# Varying a nanobody against a RelE/ParE family toxin

The target was a bacterial toxin of the RelE/ParE family, part of a type II toxin-antitoxin system. Its binding site spread across strands, helices and loops.

Target sequence: MLRYRIAPLARADIRAILAHSNLTFGNLARLRYEALIVQAIRDIAAAPHRFGSVERPELRGWTYHLRHSRERVRVAGEAVHSPRHLLLYRLEPGVVGIVRVLHDAMDVEQHVSRDDSP

Starting nanobody: EVQLVESGGGLVQPGGSLTLSCAASGFTFSINQMAWYRQAPGKKRELVAGISSRGVADYMDSVKGRFTISRDNAKNSVYLQMNSLRAEDTAVYYCAALVYSATSWADYIEYWGQGTLVTVSS

Co-folded model of the target and the binder:
Amino acid sequence: MLRYRIAPLARADIRAILAHSNLTFGNLARLRYEALIVQAIRDIAAAPHRFGSVERPELRGWTYHLRHSRERVRVAGEAVHSPRHLLLYRLEPGVVGIVRVLHDAMDVEQHVSRDDSP
Amino acid sequence: EVQLVESGGGLVQPGGSLTLSCAASGFTFSINQMAWYRQAPGKKRELVAGISSRGVADYMDSVKGRFTISRDNAKNSVYLQMNSLRAEDTAVYYCAALVYSATSWADYIEYWGQGTLVTVSS
Repeated sequence: MLRYRIAPLARADIRAILAHSNLTFGNLARLRYEALIVQAIRDIAAAPHRFGSVERPELRGWTYHLRHSRERVRVAGEAVHSPRHLLLYRLEPGVVGIVRVLHDAMDVEQHVSRDDSP
Repeated sequence: EVQLVESGGGLVQPGGSLTLSCAASGFTFSINQMAWYRQAPGKKRELVAGISSRGVADYMDSVKGRFTISRDNAKNSVYLQMNSLRAEDTAVYYCAALVYSATSWADYIEYWGQGTLVTVSS
């Protein structure tokens, strides 16, 4: 299992996603979504080229949609039903750097070009 | 046109084995991810196994140690070896391709085969 690092912009992304989840769907949904994000980071750290990981040369990294980890995590007996976010990550020797956590409907060119560093 | 053709389904006794095959065409097979899904009567379709373009396999918990997914890029084919079959493995099994879309960055366009029926019954 590789070590992982979460960039400041990725931490801000996660905070915004969880705040939205809490406001829209309540605290239990937020807890489920948080657990899913943590599980997905662990999954790509265990195998950074796993099923669900897609190399994105135009983004200088890889993406991994949270849907691929949903079955491995449950909080209060339920998994997140329809996750809508991807991890954008980069690989360094021994380390997975989480660069962003983005909604699957976002315009990637506008959001990724503002995020140059893990 | 993307085409996925499953074969190898049939009737088998509990504890038996089957190999499912899926022949793929109409996309660059070697760079895309492949999967097997199944759908039992009255249930939602579920991911059984997936394999990355680099050959990294992933399995649902209930089939780990019994099923093996593999791919042969020279034959544009993906396989599911199913051992120690149980009655609860009875389902229609679907081959799927997760193809990177030039029009959507977020994930893949999913393409599906017609399905092949596996029945596990004594």

The site included a loop running from His49 through Phe51 to Ser53, a strand carrying Val54 and Arg56, helical residues such as Glu58 and Arg67, and another loop bearing Asp104 and Met106. Numbering is sequential along each chain and follows no antibody scheme.

Every structure and effect on binding here was computed, and none was measured. Each step mutated the best design so far, the incumbent, and was compared with it. Mutations were carried forward only where stated.

1. Gln33→Leu with Tyr100→Leu appeared highly detrimental to predicted binding. In the incumbent, binder Gln33 in CDR1 lay against target Phe51 and hydrogen-bonded to the backbone of Gly52 and Ser53. Binder Tyr100 in CDR3 touched target Val54 and Arg56 and hydrogen-bonded to Glu58. Leucine side chains cannot make those bonds, a plausible cause, but the variant could not be placed reliably and neither mutation could be singled out.

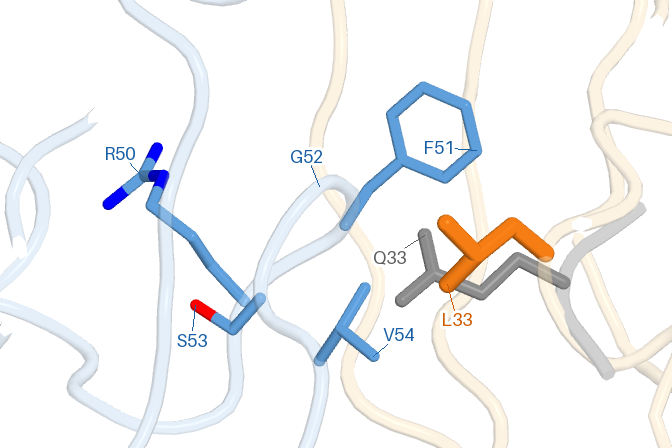
Gln33→Leu beside target Phe51, Gly52 and Ser53, with the old side chain gray, the new one orange and target residues blue. These views use one predicted model apiece and draw its polar contacts as dashes; the text follows the consensus of the predictions, so the two can differ.

2. The Trp105→Pro variant of the binder lost predicted affinity. This CDR3 tryptophan had covered target Leu59, Thr63, Leu86, Leu102, Met106 and Val108, and hydrogen-bonded to the Met106 backbone. Proline was probably too small to replace it on that largely hydrophobic patch, and no dependable binding pose emerged.

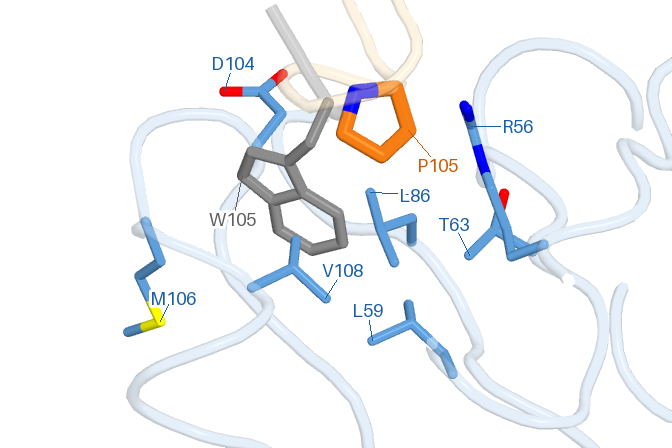
Trp105→Pro among target Leu59, Leu86, Met106 and Val108.

3. Ser52→Tyr and Asp107→Thr were evaluated together, and this binder was predicted to bind far more weakly than the incumbent. Binder Ser52 in CDR2 had hydrogen-bonded to the backbone of target His49, while binder Asp107 in CDR3 had touched target His65 and formed a salt bridge with Arg67. The pair added bulk and removed a charge, but the pose was too uncertain to show which mattered.

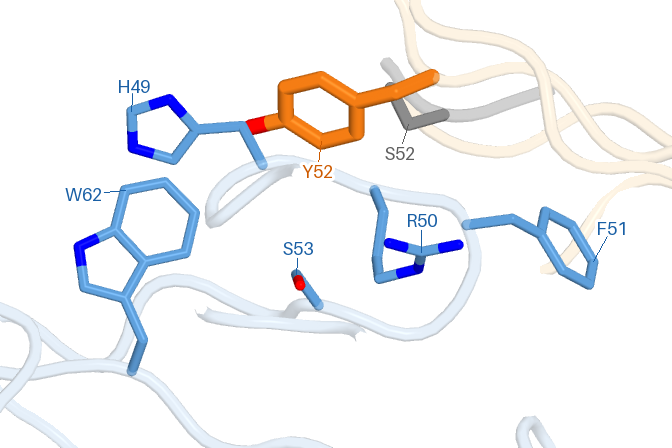
Ser52→Tyr near target His49, Arg50 and Trp62.

4. Ser52→Phe alone weakened modelled binding. Phenylalanine has no hydroxyl to offer the backbone of target His49, and its ring may have crowded that loop. Its actual contacts remained unclear because the complex was not modelled with confidence.

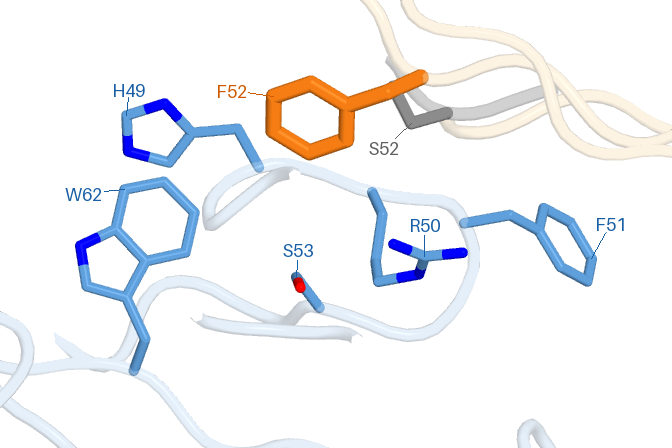
Ser52→Phe near target His49, Arg50 and Trp62.

5. Ser52→Thr plus Tyr100→Leu versus the incumbent: weaker, by prediction. Threonine kept a hydroxyl but added a methyl group where serine had met target His49, and leucine gave up the hydrogen bond to target Glu58. Either could have been responsible, and there was no trustworthy pose to inspect.

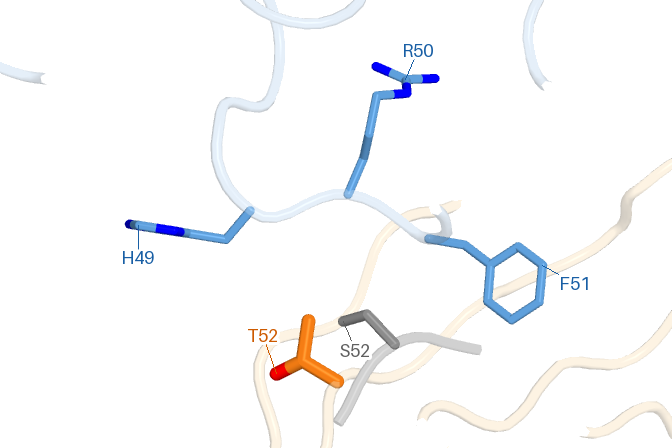
Ser52→Thr beside target His49, Arg50 and Phe51.

6. Ala106→Ser with Asp107→Gly was expected to leave the binder better able to bind the target, and the pair was carried forward. Binder Ala106 had rested on target Asp104, and binder Asp107 had engaged target His65 and Arg67. Their replacements only grazed the surface around target Val54 and Arg56.
Nearby, binder Tyr108 gained hydrogen bonds to target Arg67 and His68, and binder Trp105 left target Leu59, Leu86 and Val108 for the target's own Asp107. Glycine's backbone freedom may have let CDR3 settle differently, although this step did not separate the two mutations.

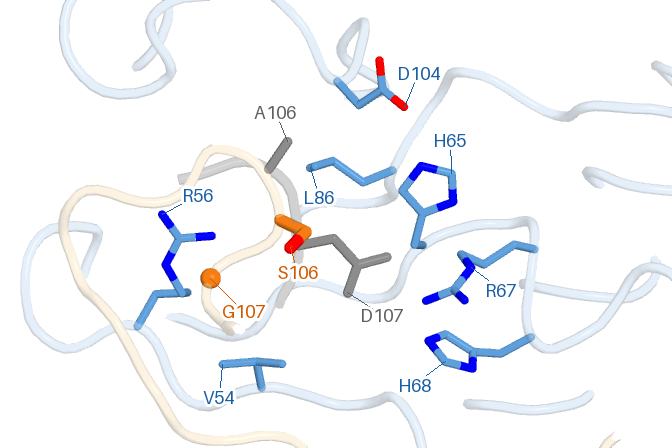
Ala106→Ser and Asp107→Gly with target Val54, Arg56, His65, Arg67 and Asp104.

7. Ala102→Arg appeared beneficial to predicted binding and joined the incumbent. The CDR3 alanine had scarcely reached target Arg56 and Glu58, whereas arginine lay against Glu58. A long, positively charged side chain plausibly suited this acidic part of the site.

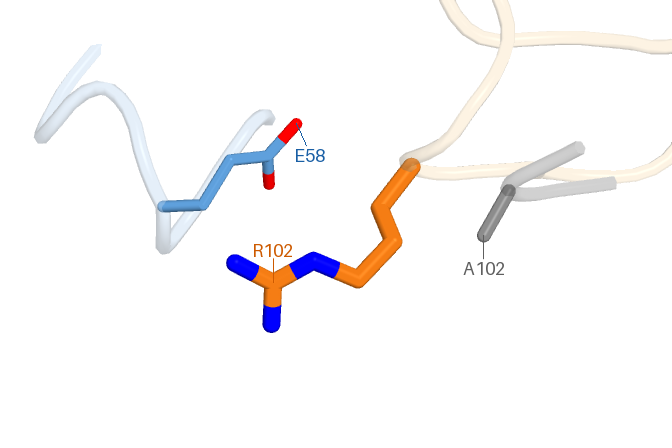
Ala102→Arg beside target Glu58.

8. The Gly107→Asp variant suffered a large loss of computed affinity. Glycine had lightly touched target Val54 and Arg56, but the restored aspartate found no stable partner, not even its former one, target Arg67. Binder Glu110 also lost its salt bridge to that arginine. This reversal indicated that glycine itself mattered in the current loop, perhaps through its size or flexibility.

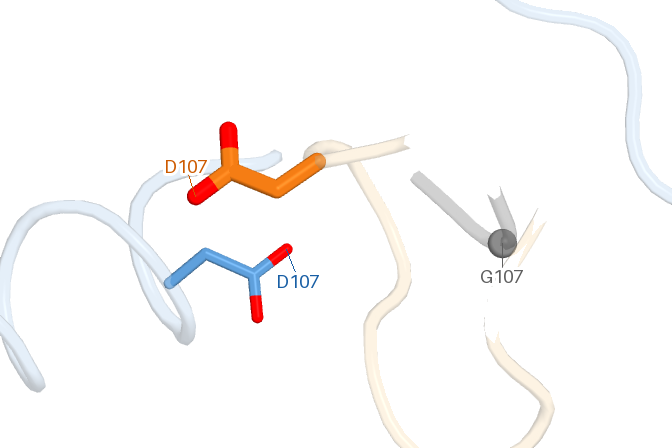
Binder Gly107→Asp near the target's Asp107, with the old binder laid onto the new pose.

9. Ile51→Val was evaluated next, and this binder was predicted to bind about as strongly as the incumbent, which stayed in place. Both CDR2 side chains only skimmed target Phe51, so removing a methyl group seemed to matter little. Binder Asp58 gained contact with that ring without evident benefit.

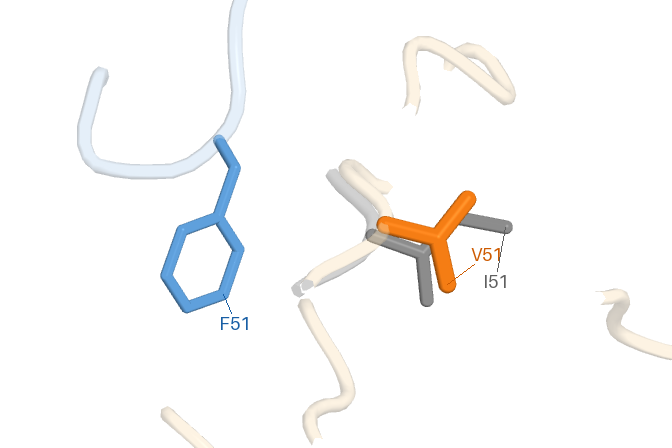
Binder Ile51→Val beside target Phe51.

10. Gly107→Glu greatly weakened predicted binding. Glutamate exchanged glycine's light touch on target Val54 and Arg56 for no lasting contact. Farther away, binder Ala35 and Leu47 came off target Phe51, and binder Asp58 lost its salt bridge to target Arg50. A poor fit in CDR3 may therefore have shifted the wider interface.

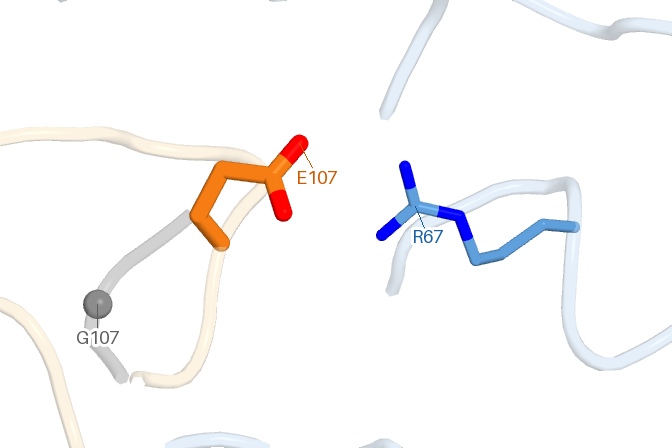
Gly107→Glu near target Arg67, with the old binder laid onto the new pose.

11. Gln33→Ser plus Ser106→Asp versus the incumbent: far weaker in the prediction. Binder Ser33 still touched target Phe51 but lacked glutamine's bonds to the Gly52 and Ser53 backbone. Binder Asp106, replacing a loosely engaged serine, formed a salt bridge with target Arg67 as binder Glu110 lost its own, and sat near the negative charge of target Asp104. Lost bonds and charge repulsion could both have contributed.

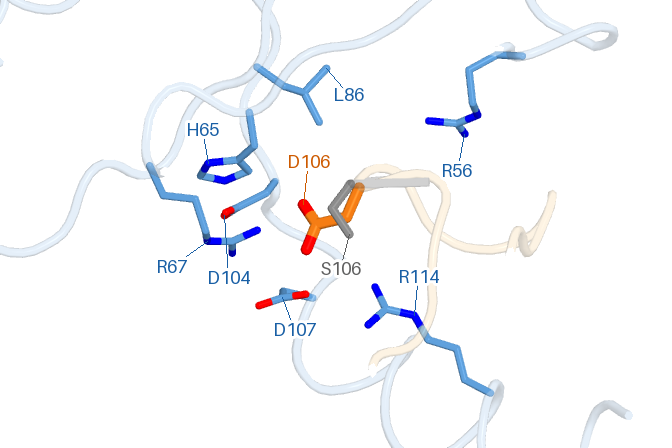
Ser106→Asp among target Arg56, His65, Arg67 and Asp104.

12. Ser52→Glu with Arg54→Thr was expected to leave the binder less able to bind the target. Binder Glu52 kept serine's contact with target Arg50 but not its bond to the His49 backbone. Binder Arg54 had leaned on and hydrogen-bonded to target His49, whereas threonine made no consistent contact. Together, the mutations seemed to loosen CDR2's hold on that histidine.

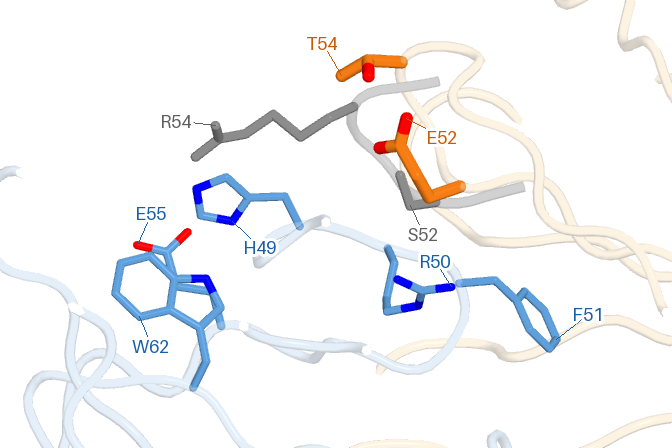
Ser52→Glu and Arg54→Thr with target His49, Arg50 and Glu55.

13. Tyr100→Thr appeared detrimental to modelled binding. Tyrosine had rested on target Val54 and Pro57 while hydrogen-bonding to Glu58. Threonine merely brushed Val54, and binder Arg102 lost contact with target Glu58 too. A hydroxyl was apparently insufficient without the ring's reach and surface.

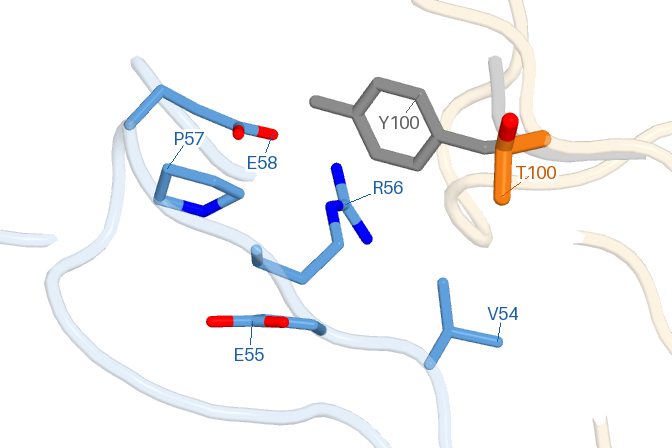
Tyr100→Thr beside target Val54, Pro57 and Glu58.

14. The variant combining Leu98→Val and Trp105→Val lost much of its predicted affinity. Binder Leu98 had packed against target Phe51, and binder Trp105 against target Asp104 and Met106. Valine is hydrophobic too, but it is shorter and branches next to the backbone. With no reliable pose, the loss could not be traced to either position.

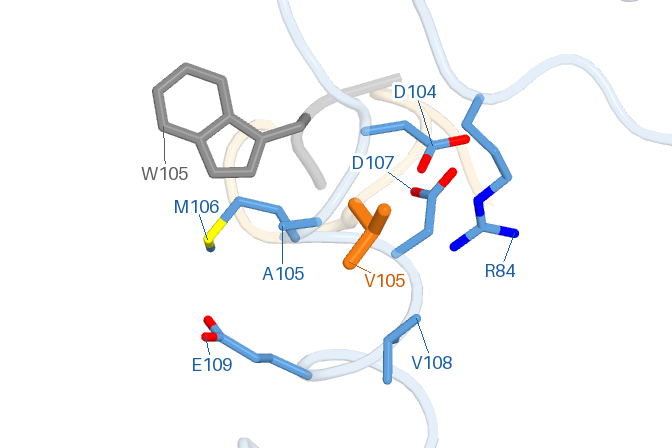
Trp105→Val near target Asp104 and Met106, with the variant laid onto the earlier design's pose.

15. Tyr100→His and Gly107→Glu were evaluated together, giving a binder computed to bind far more weakly than the incumbent. Histidine kept contact with target Val54 but not with Pro57 or Glu58, and glutamate again found no steady partner. Since Gly107→Glu alone had been very costly, histidine's share was unclear.

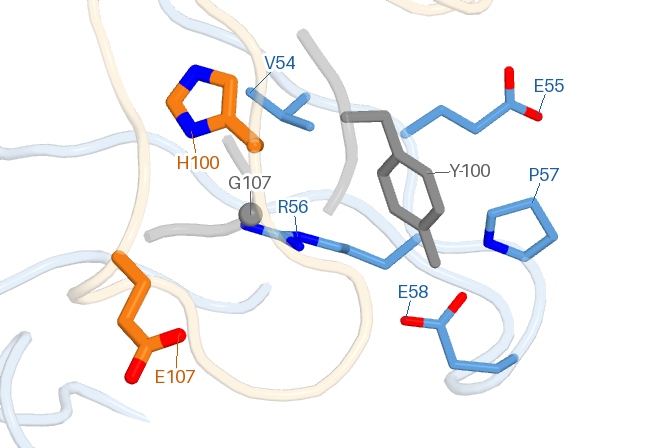
Tyr100→His and Gly107→Glu with target Val54, Arg56, Pro57 and Glu58.

16. Tyr100→Phe with Ser104→Asn sharply weakened predicted binding. Phenylalanine lacked the hydroxyl that had bonded to target Glu58, and only grazed Glu55. The backbone of binder Ser104 had hydrogen-bonded to target Arg56, which asparagine hardly touched. Both positions thus lost a polar anchor, and either loss may have unsettled CDR3.

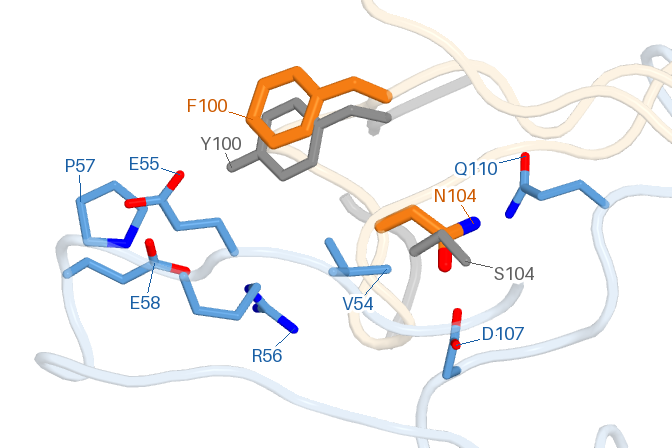
Tyr100→Phe and Ser104→Asn with target Glu55, Arg56 and Glu58.

17. Ser101→Tyr plus Gly107→Gln versus the incumbent: much weaker, as modelled. Binder Ser101 had no regular partner, and tyrosine only just reached target Arg56. Glutamine made no stable contact where glycine had made light ones, and binder Tyr108 came off target Val54. Because glutamine is neutral, the result fitted a problem of size or backbone shape at binder position 107, though the tyrosine may also have hurt.

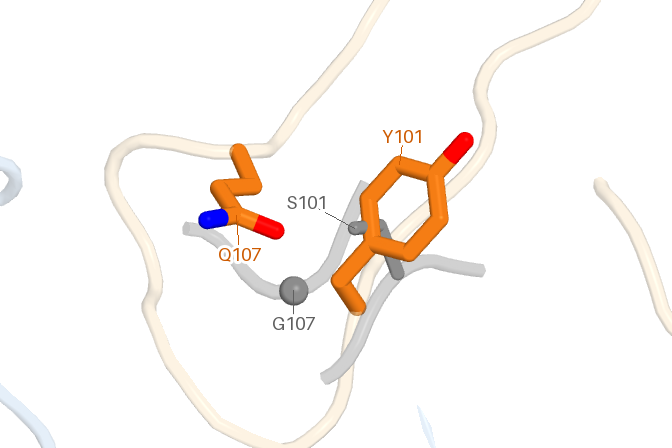
Ser101→Tyr and Gly107→Gln, with the old binder laid onto the new pose and no target residue close enough to draw.

18. Leu98→Thr was expected to leave the binder far less able to bind the target. The smaller, more polar threonine lost leucine's packing against target Phe51. Hydrogen bonds from binder Gln33 to the target Ser53 backbone and from binder Tyr108 to target His68 also disappeared, suggesting that this hydrophobic contact helped position the surrounding interface.

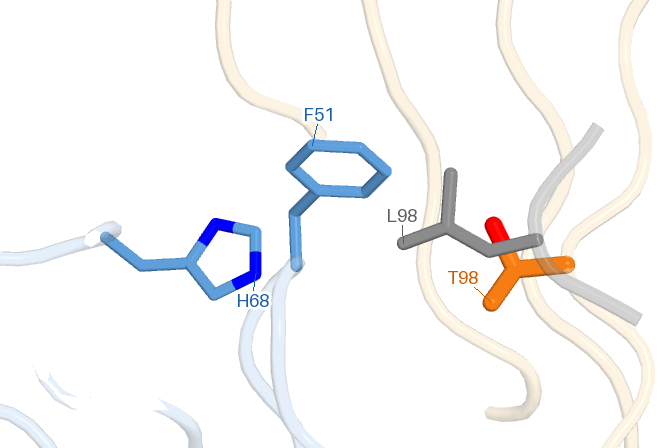
Leu98→Thr with target Phe51 and His68.

19. Ile51→Leu with Trp105→Pro appeared beneficial to predicted binding, and both were kept. Binder Leu51, like isoleucine, only skimmed target Phe51, but binder Val56 and Asp58 gained contacts with target His49 and Phe51, respectively. Proline retained the backbone hydrogen bond to target Arg56 and the packing against Asp104, giving up Met106.
The same proline had been unfavorable in step 2. Tryptophan had since left much of its hydrophobic patch, which may have made it easier to replace, but the gain could not be assigned to either mutation alone.

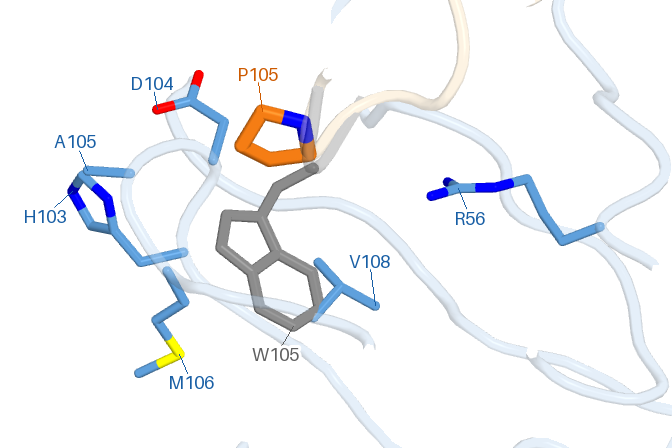
Trp105→Pro near target Arg56, Asp104 and Met106.

The design from step 19 was the best overall, with a confidently modelled interface and far better predicted binding than the start. It carried Ile51→Leu, Ala102→Arg, Trp105→Pro, Ala106→Ser and Asp107→Gly.

Final nanobody: EVQLVESGGGLVQPGGSLTLSCAASGFTFSINQMAWYRQAPGKKRELVAGLSSRGVADYMDSVKGRFTISRDNAKNSVYLQMNSLRAEDTAVYYCAALVYSRTSPSGYIEYWGQGTLVTVSS

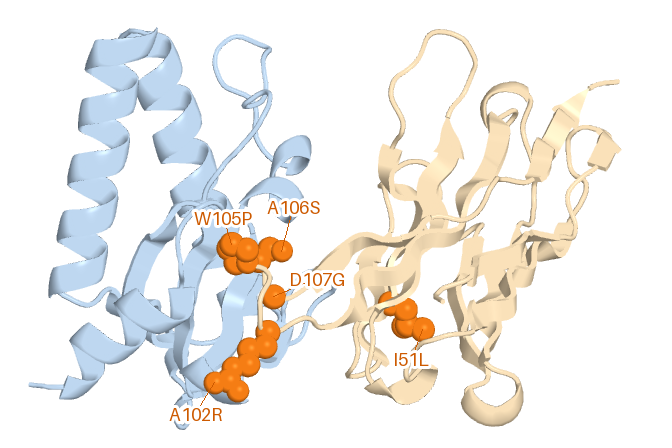
The whole final complex, with the target pale blue, the binder pale orange and side chains that differ from the start as orange spheres.

For this target, the predictions favored a binder that surrounded target Phe51 and hydrogen-bonded to its loop. Binder Gln33, Ala35, Leu47, Asp58 and Leu98 all met the ring, with the clearest evidence for a hydrophobic leucine at 98. Binder Gln33 and a small Ser52 bonded to the loop's backbone, while binder Arg54 held target His49 and Glu55, and binder Asp58 paired with target Arg50.

In CDR3, the predictions favored Tyr100, whose ring and hydroxyl spanned target Val54 and Glu58, and a positive Arg102, which met target Glu58 and Glu109 in the final model. They also favored glycine at binder position 107, despite its slight contact with the target. Around it, the binder backbone at 104 to 106 bonded to target Arg56 and Thr63, and binder Tyr108 and Glu110 engaged target Arg67. Proline at 105 was favored only in the remodelled loop, alongside binder Leu51.

The predictions argued against bulk at binder position 52, shorter side chains at 98 or 100, and acidic replacements for Gly107. With less certainty, they also argued against placing a negative charge at binder position 106, close to target Asp104.